# A nanobody against an Asgard 4Fe-4S dicluster protein

Our target was a 4Fe-4S dicluster domain-containing protein from the Asgard group.

Target sequence: MDIKIKEEYCKGCEYCIEVCPQEIFQKSKRYNEKGYNVPELNNSKSCTGCKKCELICPEMAITISKEEENKKK

Starting nanobody, numbered sequentially like the target: QVQLVESGGGLVQVGGSLRLSCVVSGSVEDLDLMGWYRQAPGKRREMVADIFRSGRTFYAGSVKGRFTISRDNAKKTSYLQMNNVKPEDTGVYYCRLVDYEQYWGQGTQVTVSS

Predicted complex (target, then binder):
Amino acid sequence: MDIKIKEEYCKGCEYCIEVCPQEIFQKSKRYNEKGYNVPELNNSKSCTGCKKCELICPEMAITISKEEENKKK
Amino acid sequence: QVQLVESGGGLVQVGGSLRLSCVVSGSVEDLDLMGWYRQAPGKRREMVADIFRSGRTFYAGSVKGRFTISRDNAKKTSYLQMNNVKPEDTGVYYCRLVDYEQYWGQGTQVTVSS
Repeated sequence: MDIKIKEEYCKGCEYCIEVCPQEIFQKSKRYNEKGYNVPELNNSKSCTGCKKCELICPEMAITISKEEENKKK
Repeated sequence: QVQLVESGGGLVQVGGSLRLSCVVSGSVEDLDLMGWYRQAPGKRREMVADIFRSGRTFYAGSVKGRFTISRDNAKKTSYLQMNNVKPEDTGVYYCRLVDYEQYWGQGTQVTVSS
């Protein structure tokens, strides 16, 4: 699964951390330009594509998509 | 067939208290997030309070310290205790449930009068 976080939209609510059943998201040591602590991906975990994080994020900062292979053009 | 039924809305005096309830019926396995939103006339719907299955709570800054959200998992019910209400709290309050989909109640009117 391809997980994209638009960190500039994030306001540090931590909802994605709370809702993800696979614990894909965790707190980071980074802050965006507005001073909010943003989440990071846990590389040791595998996303199942349930999209709860997309649904829950109040700022719509998270996108889950399937990776595509052999796509022409 | 998931239904959310709000109750407890009505007229309340400034500085008073009111308790809203939301009962979830139907086949819902995961009650990941239960929450309350509100919408005043001419304004966007805004988050008031959320409570996760873990028990962790989140509040809008405008209600923090005055409102308390809680849940009773056995009854599939969330509660919003509104204390020290202000005129700006007037609006339609909507119950929200999130699992694999998002569900909303029909809304209940809260009117704060002096």

Every structure and effect here came from computation, with no experimental confirmation.

## The loops facing the target's Y15, E18 and K52

We begin with D32E/L33R in the binder's CDR1, which appeared to compromise predicted binding. In the template, our starting design, D32 formed a salt bridge with the target's K52 and lay against its V19, while L33 rested on its I56. The variant could not be placed reliably. Perhaps the longer acid fitted poorly, or arginine was unwelcome beside a hydrophobic side chain.

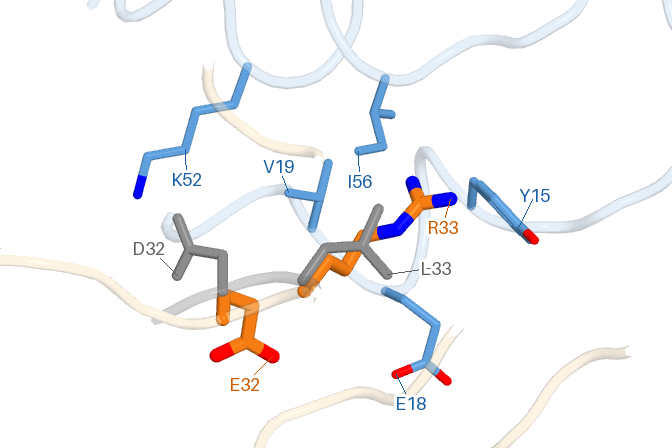
D32E/L33R overlaid on the template's pose near target V19, K52 and I56, with old side chains gray, new ones orange and target residues blue. Each close-up shows one of several predicted models, with close polar atoms joined by dashes; the description keeps to bonds found in a majority of the models.

The F58M/Y100E variant was predicted to bind less strongly. The binder's F58, in CDR2, had leaned on the target's Y15, and Y100, in CDR3, on its K52. Glutamate might seem a natural partner for that lysine, but two aromatic rings went at once, and no dependable pose emerged.

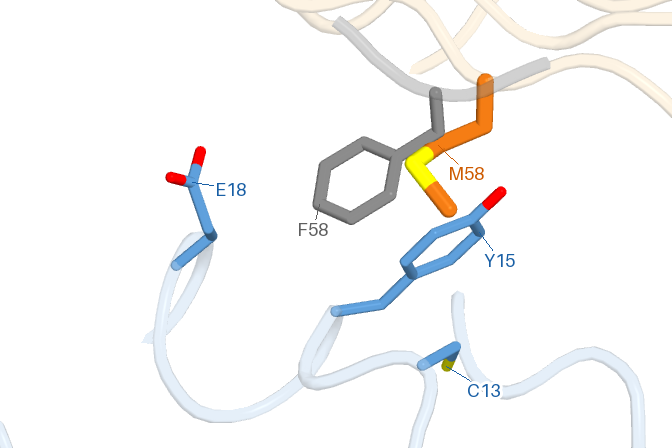
F58M near target C13, Y15 and E18.

Following E29D/F58H/E101R, predicted binding was reduced. The binder's E29 had no lasting contact, and E101 only grazed the target's L55. That makes the more polar ring beside the target's Y15 a natural suspect, though the uncertain structure left the question open.

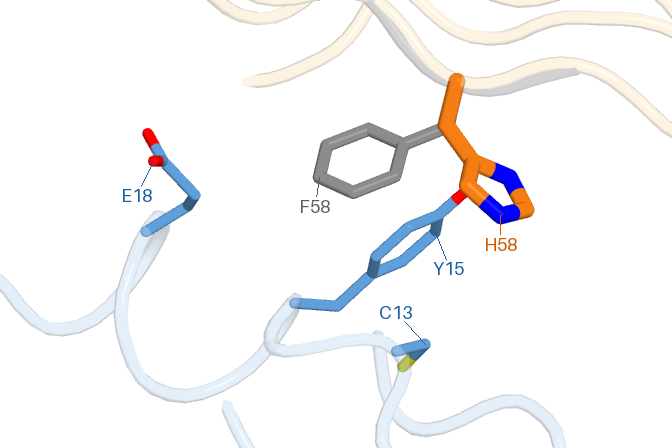
F58H overlaid on the template's pose near target Y15 and E18.

Modelled binding after F52M/E101W deteriorated. The binder's F52 had covered the target's Y15 and E18, and flexible methionine may have been a poor stand-in for its flat ring. Tryptophan also added bulk near the target's L55. Neither new side chain could be located with confidence.

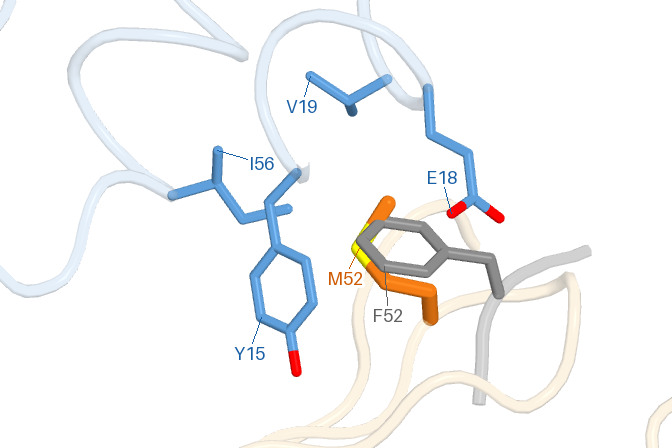
F52M near target Y15, E18, V19 and I56.

L33F/R56H appeared to weaken predicted binding. The binder's R56 had formed salt bridges with both E14 and E18 of the target, a job for which short, mostly neutral histidine is poorly equipped. Phenylalanine may also have crowded the target's I56, but the binding geometry remained unresolved.

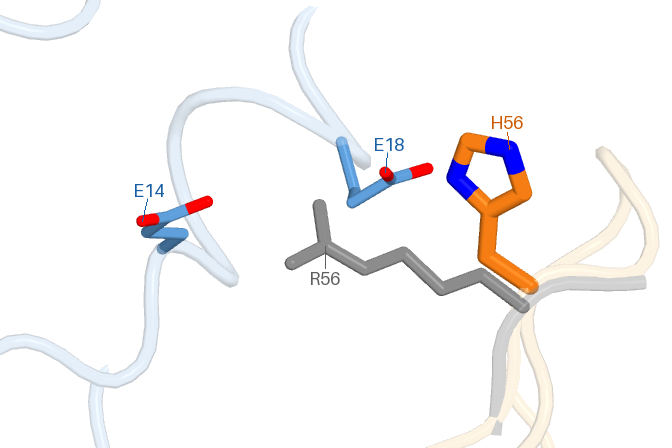
R56H beside target E14 and E18.

The L33A/S54R variant was predicted to bind more strongly, and it became the template. Alanine only brushed the target's I56, where leucine had packed. The binder's S54 had hydrogen-bonded to the target's E18, and arginine now bonded to that residue's backbone. Meanwhile, the binder's F52 gained contact with the target's V19. A smaller residue at 33 may have let the loops settle, and a positive charge plausibly suited this acidic patch, but we cannot separate the two effects.

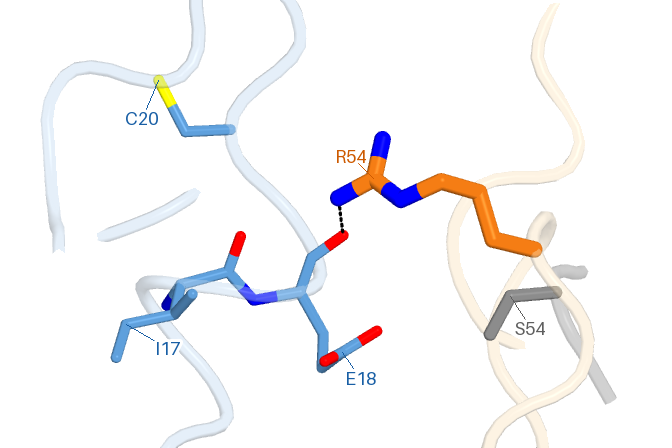
S54R near target I17, E18 and C20.

## CDR2 and its neighbors around the target's Y15

Following R54S/F58R, predicted binding was sharply reduced. This undid the arginine that reached the backbone of the target's E18, and removed the ring lying against its Y15 and E18. No credible pose was found. Simply having an arginine somewhere in CDR2 did not seem sufficient.

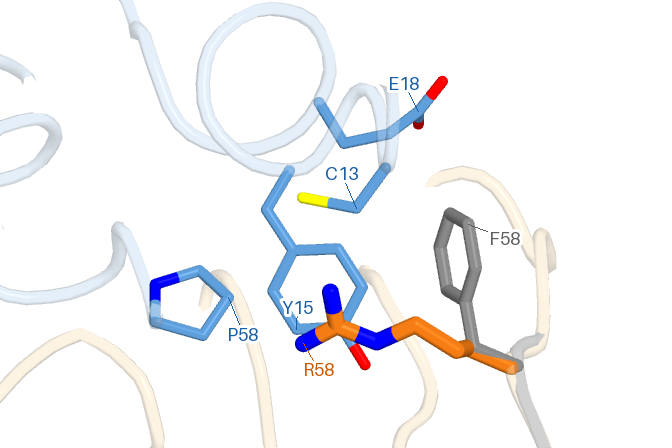
F58R overlaid on the template's pose near target Y15 and E18.

Modelled binding after R56L/F58Y/V98P deteriorated badly, with no settled structure. Leucine could not replace the binder's salt bridges to the target's E14 and E18. Proline may have distorted CDR3, where V98 had nestled against the target's L55 and I56. In such company, the modest addition of a hydroxyl at binder position 58 could not be judged.

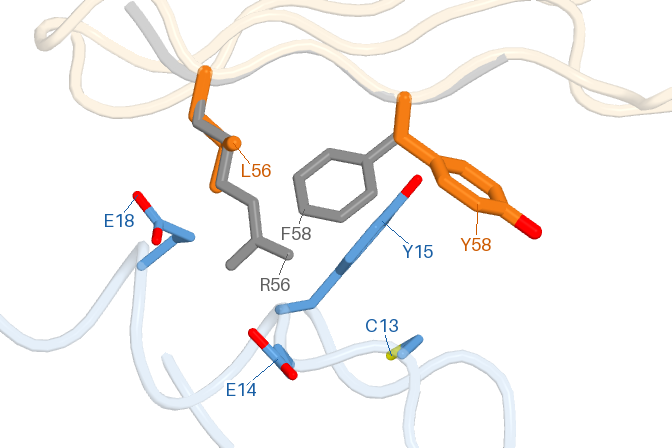
F58Y and R56L overlaid on the template's pose near target E14, Y15 and E18.

D32E/F52D appeared to compromise predicted binding severely. In this template, the binder's F52 touched the target's Y15, E18, V19 and I56. Aspartate offered that largely nonpolar patch a charge, one that would also repel E18. The acid facing the target's K52 was lengthened too, and the arrangement of the complex became uncertain.

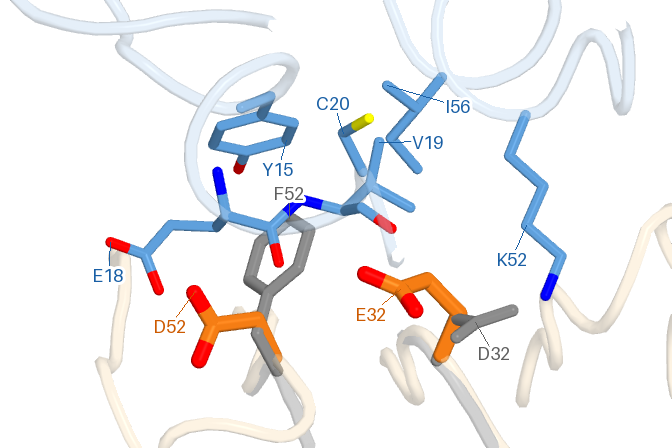
F52D and D32E overlaid on the template's pose near target Y15, E18, V19, K52 and I56.

The D50P/F52W variant was expected to bind far less strongly. The binder's D50 had hydrogen-bonded to the target's Y15, which a proline side chain cannot do. Tryptophan kept an aromatic ring at binder position 52 but may have been too large there. With no trustworthy pose, both explanations remained possible.

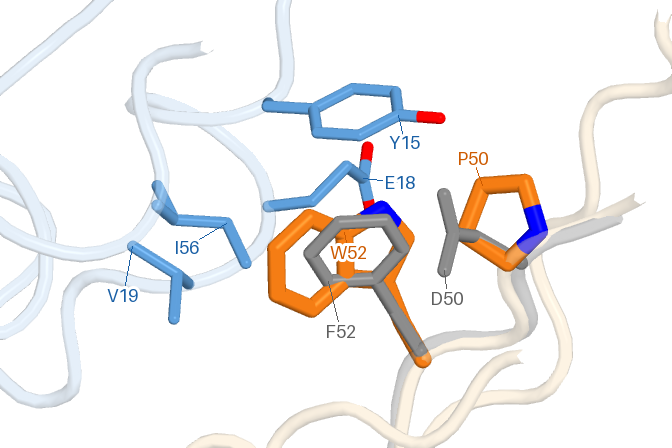
F52W and D50P overlaid on the template's pose near target Y15, E18, V19 and I56.

Following D32W/F58Q/Y100D, predicted binding fell steeply, and the binder could not be positioned reliably. Three contacts were at stake: D32's salt bridge to the target's K52, F58's packing against its Y15 and E18, and Y100's against its C50 and K52. The target's lysine was still offered an acid and a ring, but from exchanged positions, so their placement may matter.

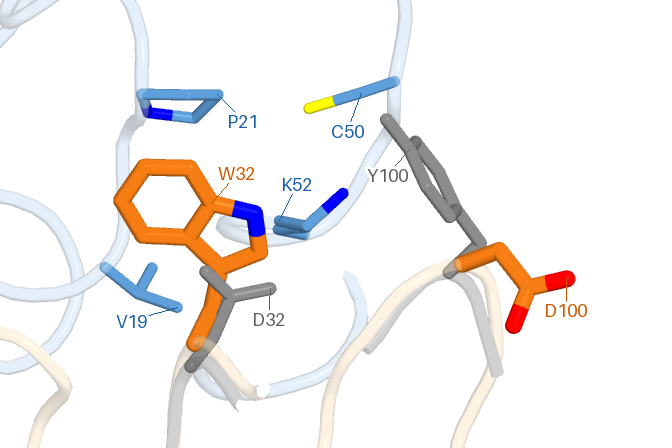
D32W and Y100D near target V19, C50 and K52.

Modelled binding after R54S/G55Y/F58H deteriorated greatly. The variant gave up the arginine bonded to the target's E18 backbone and again put histidine opposite its Y15. The binder's G55 had no persistent contact, but glycine often permits a tight turn that tyrosine would strain. The structure was too uncertain to decide among these causes.

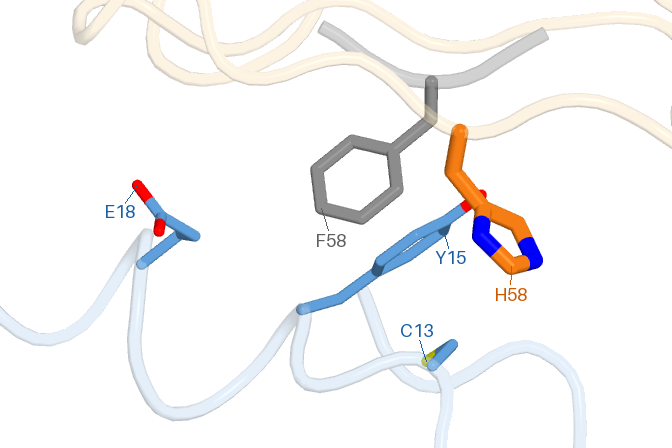
F58H near target C13, Y15 and E18.

D30A/F52R appeared to cost a great deal of predicted binding, and left no convincing pose. Alanine removed the binder's D30 salt bridge to the target's K52. Arginine could in principle pair with the target's E18, but it was presumably a poor match for Y15, V19 and I56, which the phenylalanine had also covered.

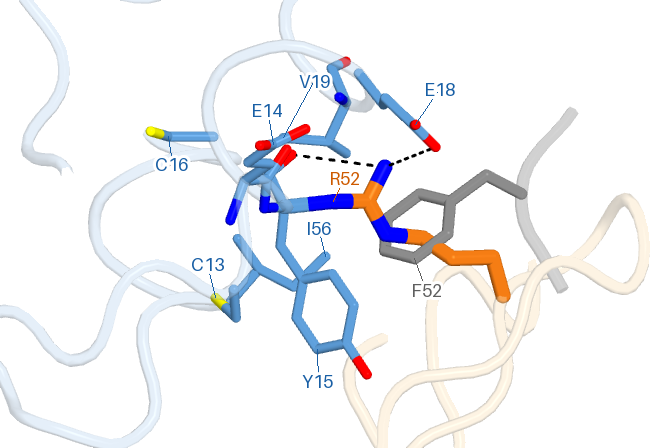
F52R near target Y15, E18, V19 and I56.

## The rim and CDR3 near the target's L55

The E29Y/T57A/E101Q variant was predicted to bind more strongly, and we carried it forward as the template. Binder positions 29 and 57 made no regular contact before or after, and Q101 skimmed the target's L55 just as glutamate had. The contacts did not explain the gain. Removing two negative charges may have helped against an acidic surface, but that is conjecture.

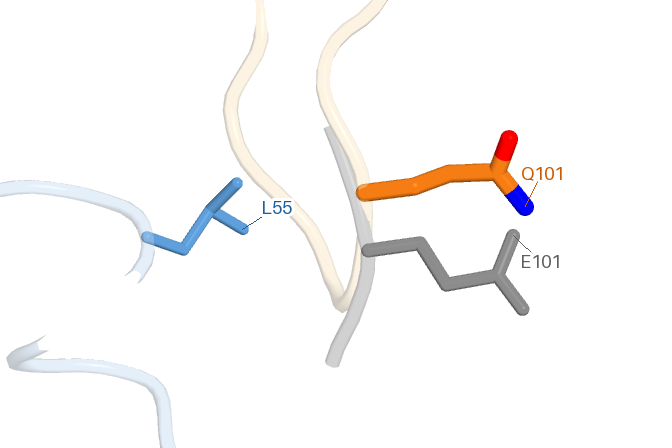
E101Q beside target L55.

Following V98T/Q102I, predicted binding was enhanced, and this variant became the template. Threonine, branched like valine and similar in size, kept the packing against the target's L55 and I56. The binder's Q102 had only a glancing contact with L55 in the previous template, whereas isoleucine packed against it. A better hydrophobic match is a reasonable reading, although neither substitution was tested alone.

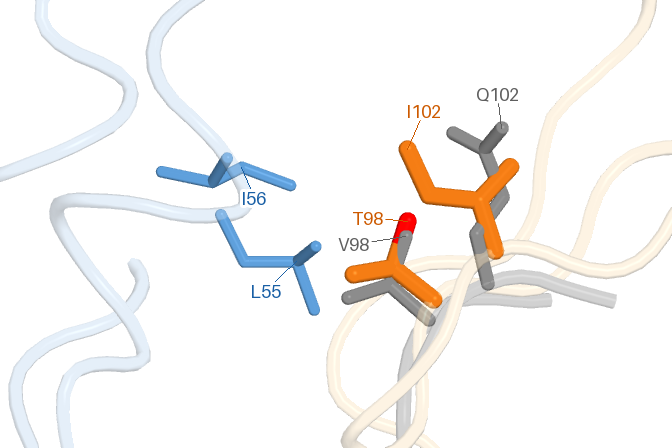
V98T and Q102I beside target L55 and I56.

## The contacts at the target's Y15 and L55

Modelled binding after D50S/I102Y deteriorated markedly. Serine can form hydrogen bonds, but it lacks the charge and reach that the binder's D50 had brought to the target's Y15. Tyrosine may also have been too bulky where isoleucine met the target's L55. No firm pose was available to check either idea.

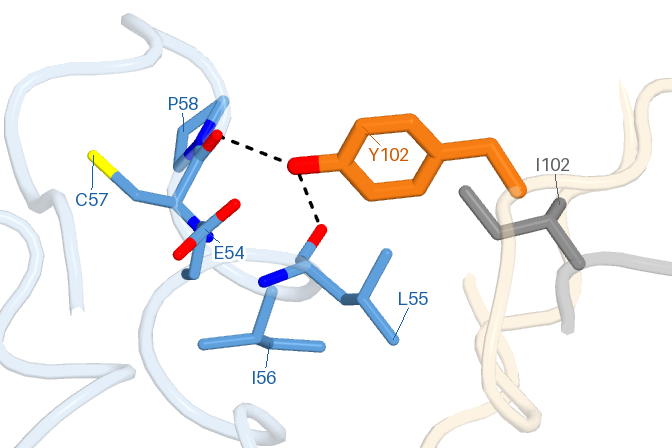
I102Y near target E54, L55 and I56.

R56M/F58R appeared to damage predicted binding heavily. Methionine kept a long side chain but lost the charge that had paired with the target's E14 and E18. An arginine two positions along seemingly did not compensate, and it replaced the ring on the target's Y15. The binder's orientation was again undetermined.

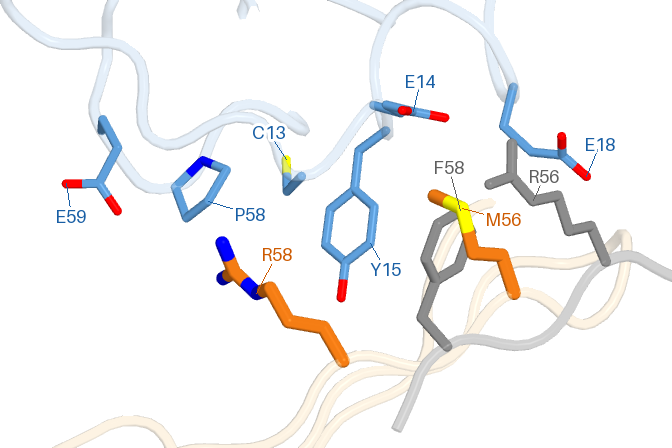
F58R and R56M near target E14, Y15 and E18.

The F52I/F58K variant was expected to bind much less strongly, and yielded no reliable structure. Both of these binder phenylalanines had packed against the target's Y15, with F52 also reaching its E18, V19 and I56. Isoleucine stayed hydrophobic and lysine might have sought a nearby glutamate, but neither offered a broad, flat face.

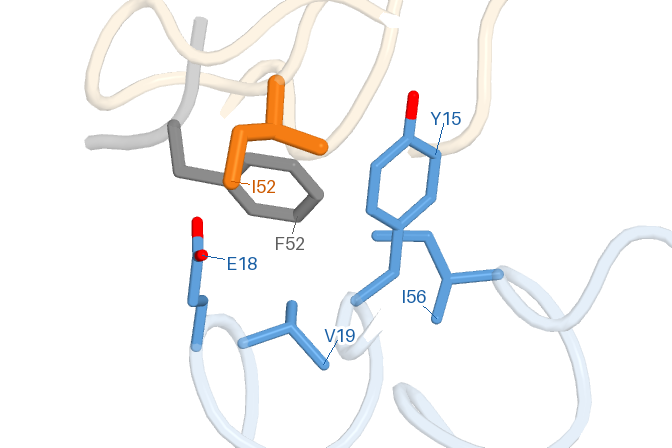
F52I near target Y15, E18, V19 and I56.

## The whole interface

The best design combined L33A/S54R, E29Y/T57A/E101Q and V98T/Q102I. It was predicted to bind far better than the starting nanobody, with a confidently modelled interface.

Final sequence: QVQLVESGGGLVQVGGSLRLSCVVSGSVYDLDAMGWYRQAPGKRREMVADIFRRGRAFYAGSVKGRFTISRDNAKKTSYLQMNNVKPEDTGVYYCRLTDYQIYWGQGTQVTVSS

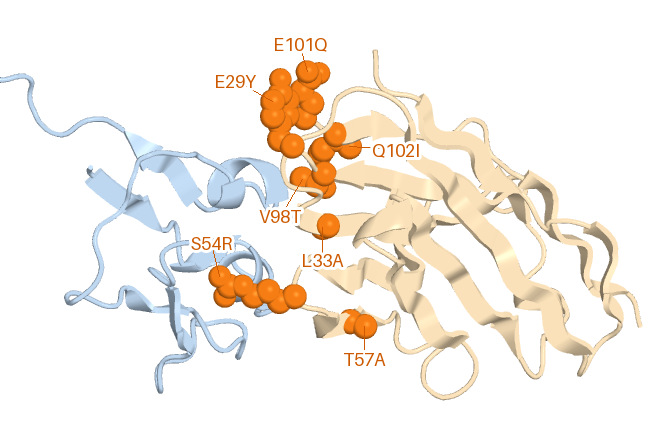
The final complex, with the target pale blue, the binder pale orange and side chains that differ from the start as orange spheres.

So what did the predictions favor? Around the target's Y15, they favored phenylalanines at binder positions 52 and 58, with D50 supplying a hydrogen bond. For the target's acidic residues, they favored arginines: R56 paired with E14 and E18, and R54, in the final model, with E23. The target's K52 was met by the binder's acidic D30 and D32 and the ring of Y100, although the binder's R53 remained nearby as a like charge. At the target's L55 and I56, the preference was for compact, branched side chains, T98 and I102, with a small alanine at binder position 33.

The predictions argued against replacing either phenylalanine, removing the charges at binder positions 30, 50 or 56, altering D32, or trading Y100 for an acid. Variants with large residues at binder position 33 or prolines at 50 or 98 also fared worse. Every variant carried several substitutions, so these are patterns across combinations. The predicted gains came from keeping the aromatic contacts and existing salt bridges while adjusting the residues around them.